# Side-chain chemistry of a minibinder against a Yersinia RNase A-like domain

A protein surface that mixes exposed hydrophobic side chains with charged ones poses a chemical problem: a binder must cover the first kind without stripping the second of water or polar partners. The site considered here, on an RNase A-like domain-containing protein from Yersinia pseudotuberculosis, set tryptophans and a valine beside a glutamate and a lysine on one helix, next to a polar loop and a strand.

Target sequence, possibly a single domain of the protein: MKPGGHTIDKHVSKSPEDLIKRFASSPNMKVSTSFTNLRLAEESISDALRYNTEWIKVWAASSTRTASPFVINHSMGRVIGYGVRRGEQAVTKLTKFRVVIRFEAFHGKPYYILTAYPTF

Starting minibinder, 63 residues: VEIEEVKVDGDEYFPIYSDGNIVAFIRVRPDTVTLSFNPSVRSPEEIAFILLIAYLFLREFRR

A model of the two together, with the target as the first chain:
């Protein structure tokens, strides 16, 4: 089970209408994206974390581990979600995504997932 | 730009910082030196800058 599930919920299985509605409540948001479903979100996140195991260890050992979250830009090489740009109606299929993790020392884990979402 | 020494699992690492974020690290082993870019780094300009910094660091390291 991964921490930060509410942030993932905002980016999983959302309809194009839901994505567009987010612009109204987030006036600085330029894009709105969603993983196709929970299974693809979990597979994507797991792949990104596995590919970056060494990086995560180095970051977790660094002096800035608690001051800065660690950001992973990753691609599965296949469609894992979709998005819309503010002011546009066209839905774009996306293969790339971002995972953001934050160091968490007191839960027995070195980090938790702060957010994850597909990216253009 | 800052470079610090960090040890992980017995290996010596030198993370490279830009604006408080690790943009790359250098891993030093007896027979090899490896440069690895932060998975958030995507622009060719940033990559070229990091390569220059790593080159300059390694020149001094080998002195």
């Amino acid at each position: 089970m991964k921490p930060g599930g509410h942030t993932i919920d905002k980016h999983v299985s959302k309809s194009p209408e839901d994505l567009i509605k987010r612009f109204a409540s987030s006036p600085n948001m330029k894009v709105s994206t969603s993983f196709t479903n929970l299974r693809l979100a979990e597979e994507s996140i797991s792949d990104a974390l596995r590919y970056n195991t060494e990086w995560i260890k180095v970051w977790a050992a660094s002096s800035t581990r608690t001051a800065s979250p660690f950001v992973i830009n990753h691609s599965m090489g296949r469609v894992i979600g979709y998005g819309v740009r503010r002011g546009e109606q066209a839905v774009t299929k996306l293969t790339k995504f971002r995972v953001v993790i934050r160091f968490e020392a007191f839960h027995g884990k070195p980090y938790y997932i702060l957010t994850a979402y597909p990216t253009f | 730009v800052e470079i610090e020494e960090v040890k992980v699992d017995g290996d010596e690492y030198f993370p490279i910082y830009s604006d408080g974020n690790i943009v790359a690290f250098i891993r030093v082993r007896p027979d090899t030196v490896t440069l690895s870019f932060n998975p958030s780094v995507r622009s060719p300009e940033e990559i070229a800058f990091i390569l220059l910094i790593a080159y300059l660091f390694l020149r001094e390291f080998r002195r």

All structures and effects on binding came from prediction, and are best read as plausible estimates rather than measurements. Each trial introduced mutations into the best binder so far, called the working design, and was compared with it.

## The binder's sheet and the target helix

Trial 1 combined E4->D/F25->D. Binder E4 had hydrogen-bonded to target S63, while F25, on the third strand, had rested against target E54, W55 and V58. The modelled interaction became far weaker, and the variant could not be placed reliably. Putting a carboxylate against hydrophobic side chains and near a glutamate was a plausible cause, although the shorter reach at position 4 may have contributed.

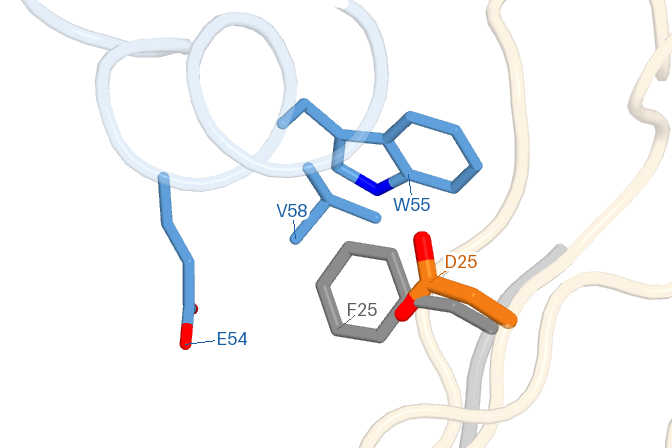
F25->D laid onto the earlier pose, with the old side chain gray, the new one orange, and target E54, W55 and V58 blue. Dashes in these pictures mark polar contacts in a single prediction; the text goes by what most predictions agree on, which may be fewer bonds.

In trial 2, P15->K replaced a second-strand proline that only grazed target V58. Computed binding stayed about level, and the mutation was not kept. The lysine lay against V58, but binder V6 and V8 lost their packing on the target helix, so gains and losses may have cancelled.

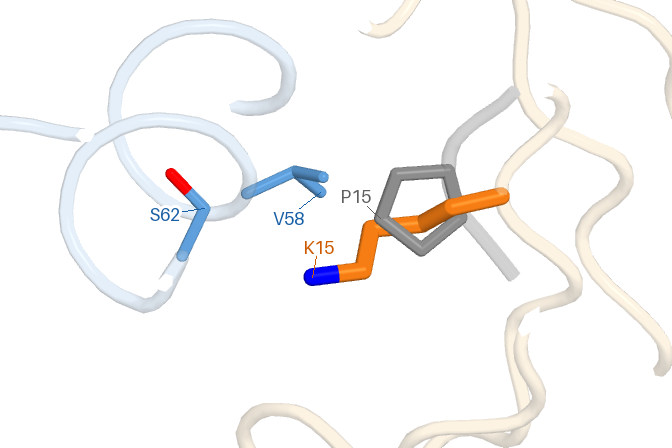
P15->K beside target V58 and S62.

Trial 3, Y13->F, removed the hydroxyl from a second-strand tyrosine that hydrogen-bonded to target E54 and leaned on both E54 and V58. The mutation was expected to hurt. No dependable binding geometry emerged, but phenylalanine's inability to donate that hydrogen bond offered a likely explanation.

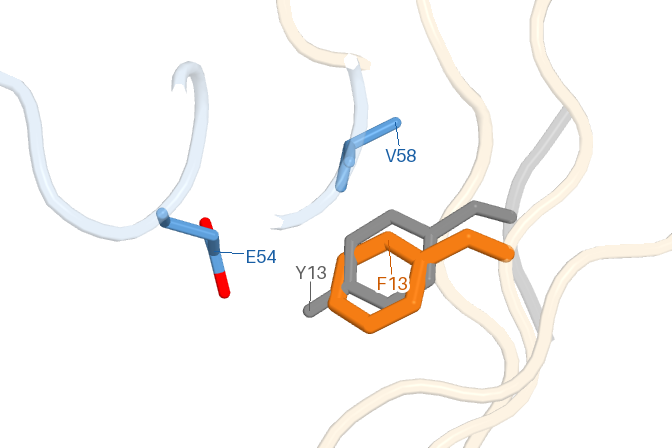
Y13->F with target E54 and V58.

Trial 4, Y13->R/S36->L, changed the same tyrosine along with a fourth-strand serine that hydrogen-bonded to target W55. Computed binding went down, and the binder's placement was uncertain. Arginine could in principle pair with target E54, but the loss of the aromatic ring, the serine hydroxyl or both may have mattered more.

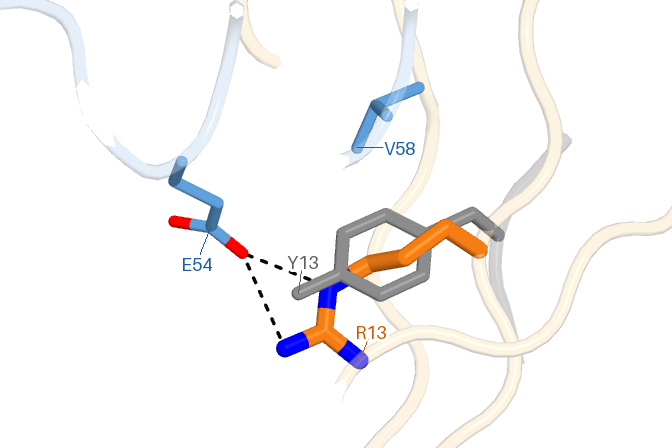
Y13->R with target E54 and V58.

On the first strand, trial 5 made V6->Y where valine had contacted target A61. The modelled interaction was essentially unchanged, so valine stayed. The tyrosine merely brushed target A61 and S62, binder V8 lost its contact with target V58, and binder D11 came near the like-charged target E54. The larger ring apparently added no useful packing.

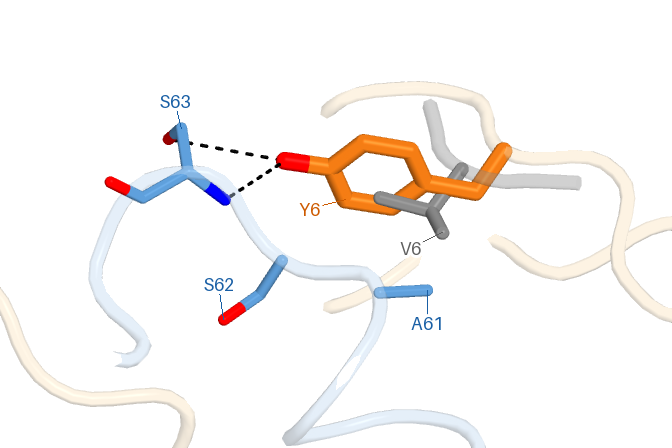
V6->Y near target A61, S62 and S63.

Trial 6 introduced V8->I/R27->K. Binder V8 had sat against target K57 and V58, and R27 had formed a salt bridge with target E54. Computed binding hardly moved, and the pair was not adopted. Lysine preserved the bridge, isoleucine also reached target A61, and binder P15 settled against target V58. Loss of the salt bridge between binder D9 and target K57 may have offset the added packing.

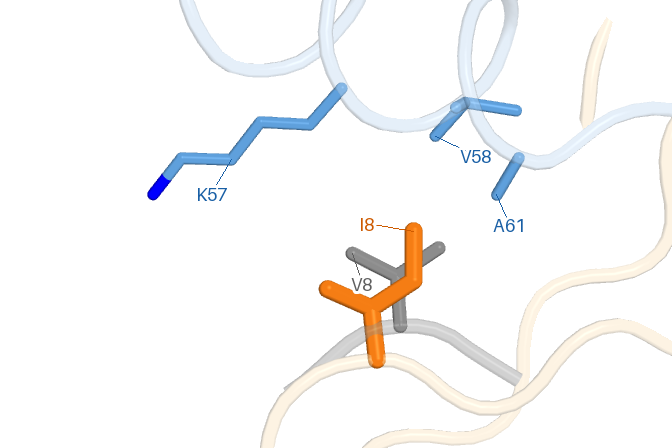
V8->I with target K57, V58 and A61.

In trial 7, Y13->W put a larger ring in place of the tyrosine that contacted target E54 and V58. The modelled interaction got weaker, with no trustworthy pose, and the starting sequence remained the working design. Together, the replacements at position 13 suggested that this spot suited tyrosine's particular pairing of ring size and hydroxyl position.

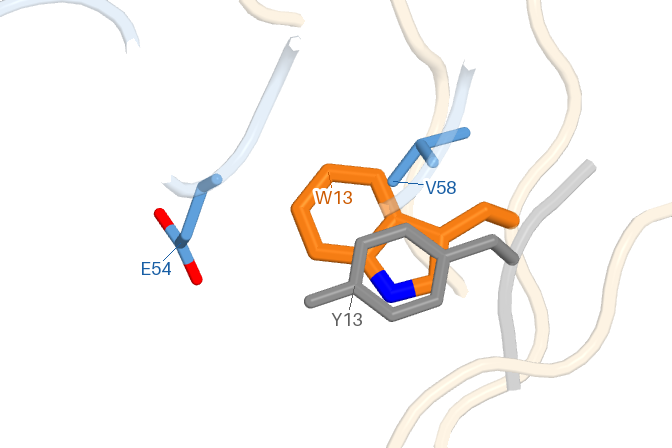
Y13->W with target E54 and V58.

## Around target W55 and the neighbouring loop

Trial 8 made G20->N/R27->K, altering a loop glycine with a backbone hydrogen bond to target S68 and the arginine paired with target E54. Computed binding went up, and both mutations entered the working design. The two polar interactions persisted, while binder P39 lost its packing against target F70, so the contacts did not explain the gain. Neither mutation was tested alone.

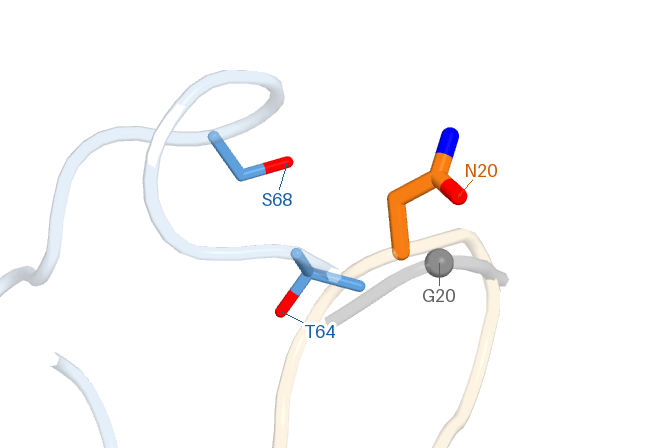
G20->N near target T64 and S68.

Trial 9, F25->M, exchanged the ring covering target E54, W55 and V58 for a flexible thioether chain. It was predicted to make little difference, and phenylalanine was retained. Methionine covered the same three residues, presumably meeting the same need for nonpolar surface. New contacts from binder V6 and Y17 to target S62, and from binder P15 to target V58, brought no evident advantage.

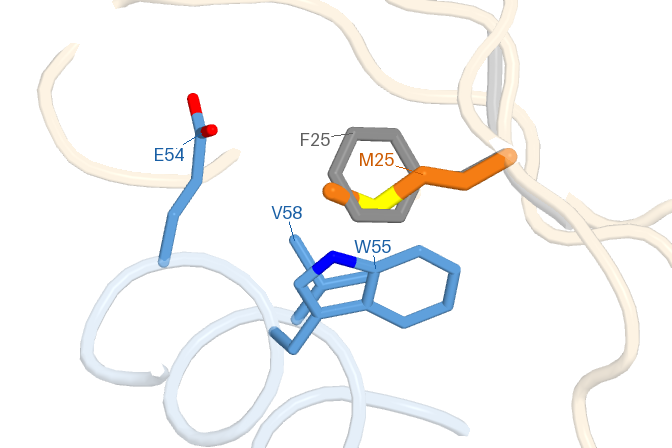
F25->M with target E54, W55 and V58.

In trial 10, N38->F replaced a loop asparagine lying against target W55. The modelled interaction grew stronger, and the mutation was carried forward. Phenylalanine contacted both W55 and F70 of the target, while binder S36 gained packing with target W55 and binder V6 with target S62. An aromatic ring probably covered the two target aromatics better than a small polar amide could.

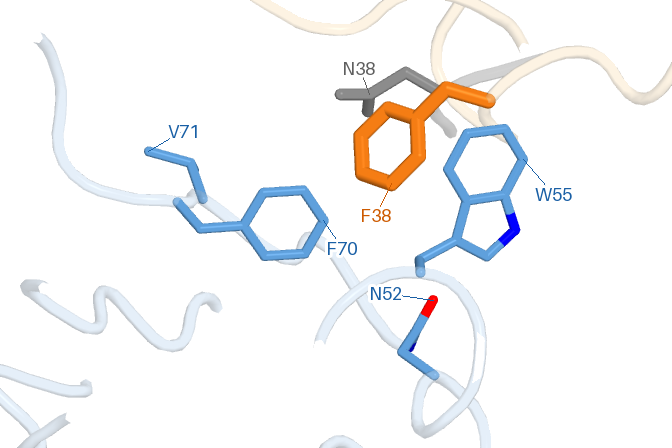
N38->F with target N52, W55, F70 and V71.

Trial 11, F25->Y, added a hydroxyl to the ring over target E54, W55 and V58. Computed binding fell sharply, and no reliable complex was obtained. The hydroxyl may have lacked room or a partner once buried. A preference for a nonpolar side chain would fit the aspartate, methionine and tyrosine variants alike.

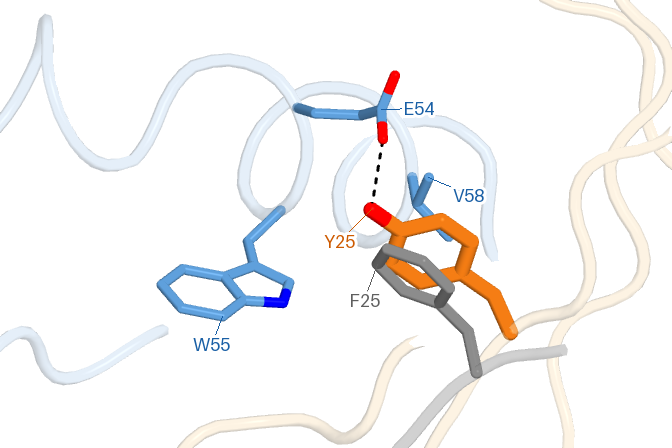
F25->Y with target E54, W55 and V58.

## The binder's helix and the interface margins

Trial 12 placed F49->R in the binder's helix, where phenylalanine had no consistent contact with the target. The mutation was expected to help and joined the working design. Arginine made no consistent contact either, leaving the gain unexplained at the interface. An indirect effect on the fold or net charge of this acidic binder was possible.

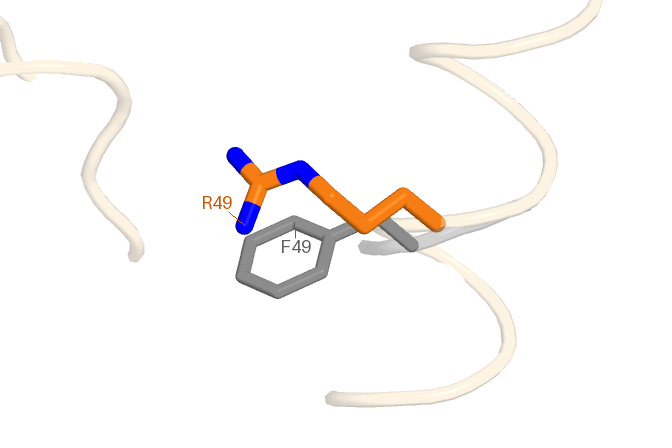
F49->R, with no target residue near enough to be drawn.

Trial 13 tested N20->D/F37->Y. By this stage binder N20 only skimmed target T64 and S68, and F37 made marginal contact with target W55. Computed binding held roughly steady, and neither mutation was kept. The new side chains were just as peripheral, which probably left the added charge and hydroxyl with little influence.

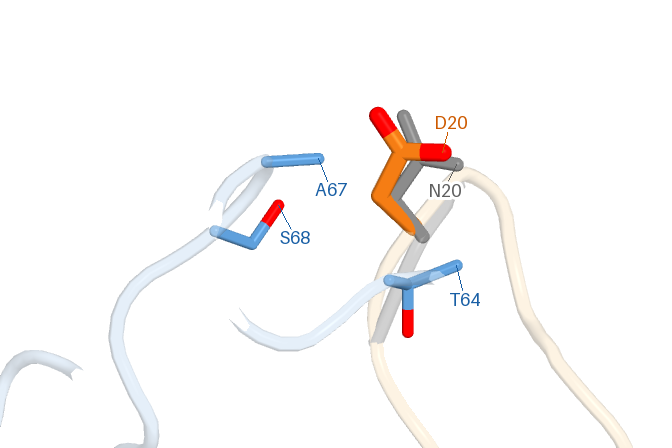
N20->D near target T64, A67 and S68.

In trial 14, A24->L enlarged a third-strand residue that scarcely reached target W55. The modelled interaction weakened greatly. Leucine found no lasting target contact, and binder V6 and I22 both lost their packing against target V58, although binder P39 gained some against W55. The extra bulk may have disturbed the binder's own packing and shifted its sheet.

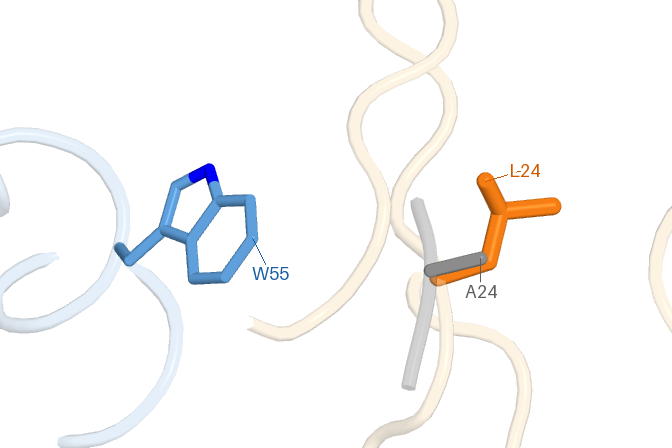
A24->L with target W55.

Trial 15, A24->R/F25->Y, changed that alanine at the fringe of target W55 together with the phenylalanine covering target E54, W55 and V58. The pair was expected to hurt badly, and the variant had no dependable placement. The tyrosine alone had already caused a large predicted loss, so arginine's share was unknown, though crowding at position 24 was again conceivable.

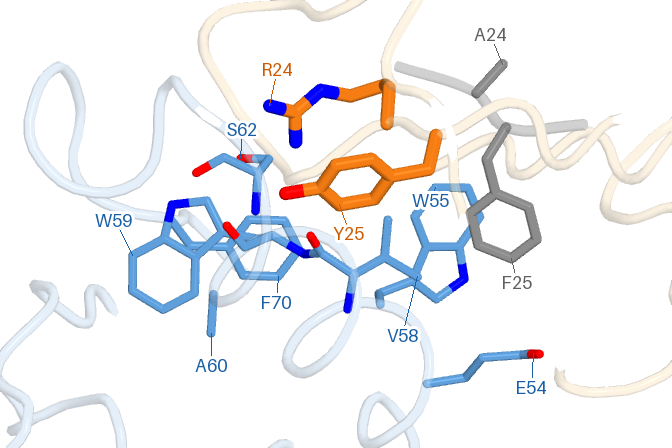
A24->R/F25->Y laid onto the earlier pose, with target residues including E54, W55, V58 and W59.

Trial 16 introduced V23->R/S40->D. Binder V23 had lightly touched target W55, and S40, in a loop, had just reached target N73. Computed binding rose, and both mutations were kept. Aspartate hydrogen-bonded to N73, whereas arginine remained marginal to W55. Hydrogen bonds also appeared from binder Y17 to target T64 and, through the backbone, from binder N20 to target S68, while binder F38 reached target I72. A carboxylate is a good acceptor for an asparagine's amide, which may have helped, but the two mutations were not separated.

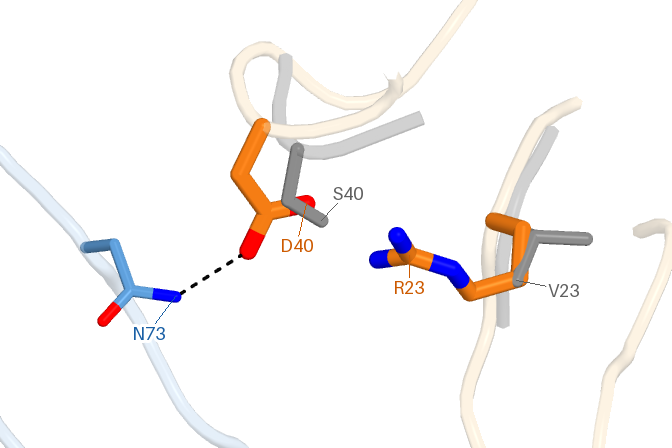
V23->R/S40->D, with target N73.

## The interface as a whole

The best design overall came from trial 16 and carried G20->N/V23->R/R27->K/N38->F/S40->D/F49->R. Its modelled interaction was far stronger than that of the starting binder, and its interface was predicted with confidence.

Final sequence: VEIEEVKVDGDEYFPIYSDNNIRAFIKVRPDTVTLSFFPDVRSPEEIARILLIAYLFLREFRR

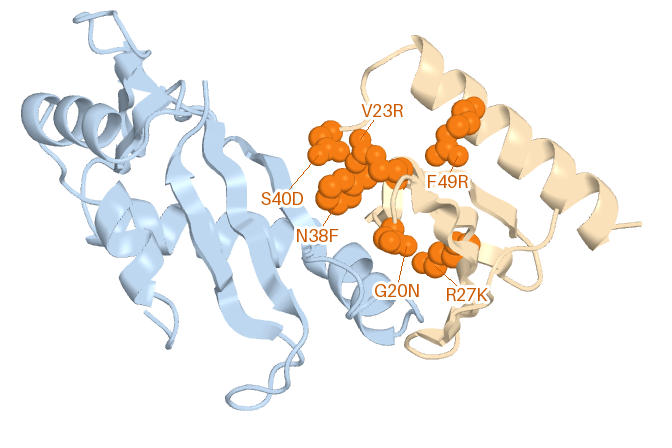
The final complex, with the target pale blue, the binder pale orange and side chains that differ from the start as orange spheres.

The predictions favored a nonpolar cover for target W55 and V58, supplied by binder V6, V8, I22 and phenylalanine or methionine at position 25. Phenylalanine at 38 extended this cover to target F70 and I72. Target E54 was best served by tyrosine at binder position 13, with lysine or arginine at 27 as its charge partner. Around this centre, binder D9 paired with target K57, and binder E4, Y17, N20 and D40 hydrogen-bonded to target S63, T64, S68 and N73, respectively. Arginine at binder position 49 was also favored, for reasons the contacts did not reveal.

On the binder, the predictions argued against replacing Y13, placing a polar or charged group at position 25, or enlarging A24, while extra bulk on the first strand offered no clear benefit.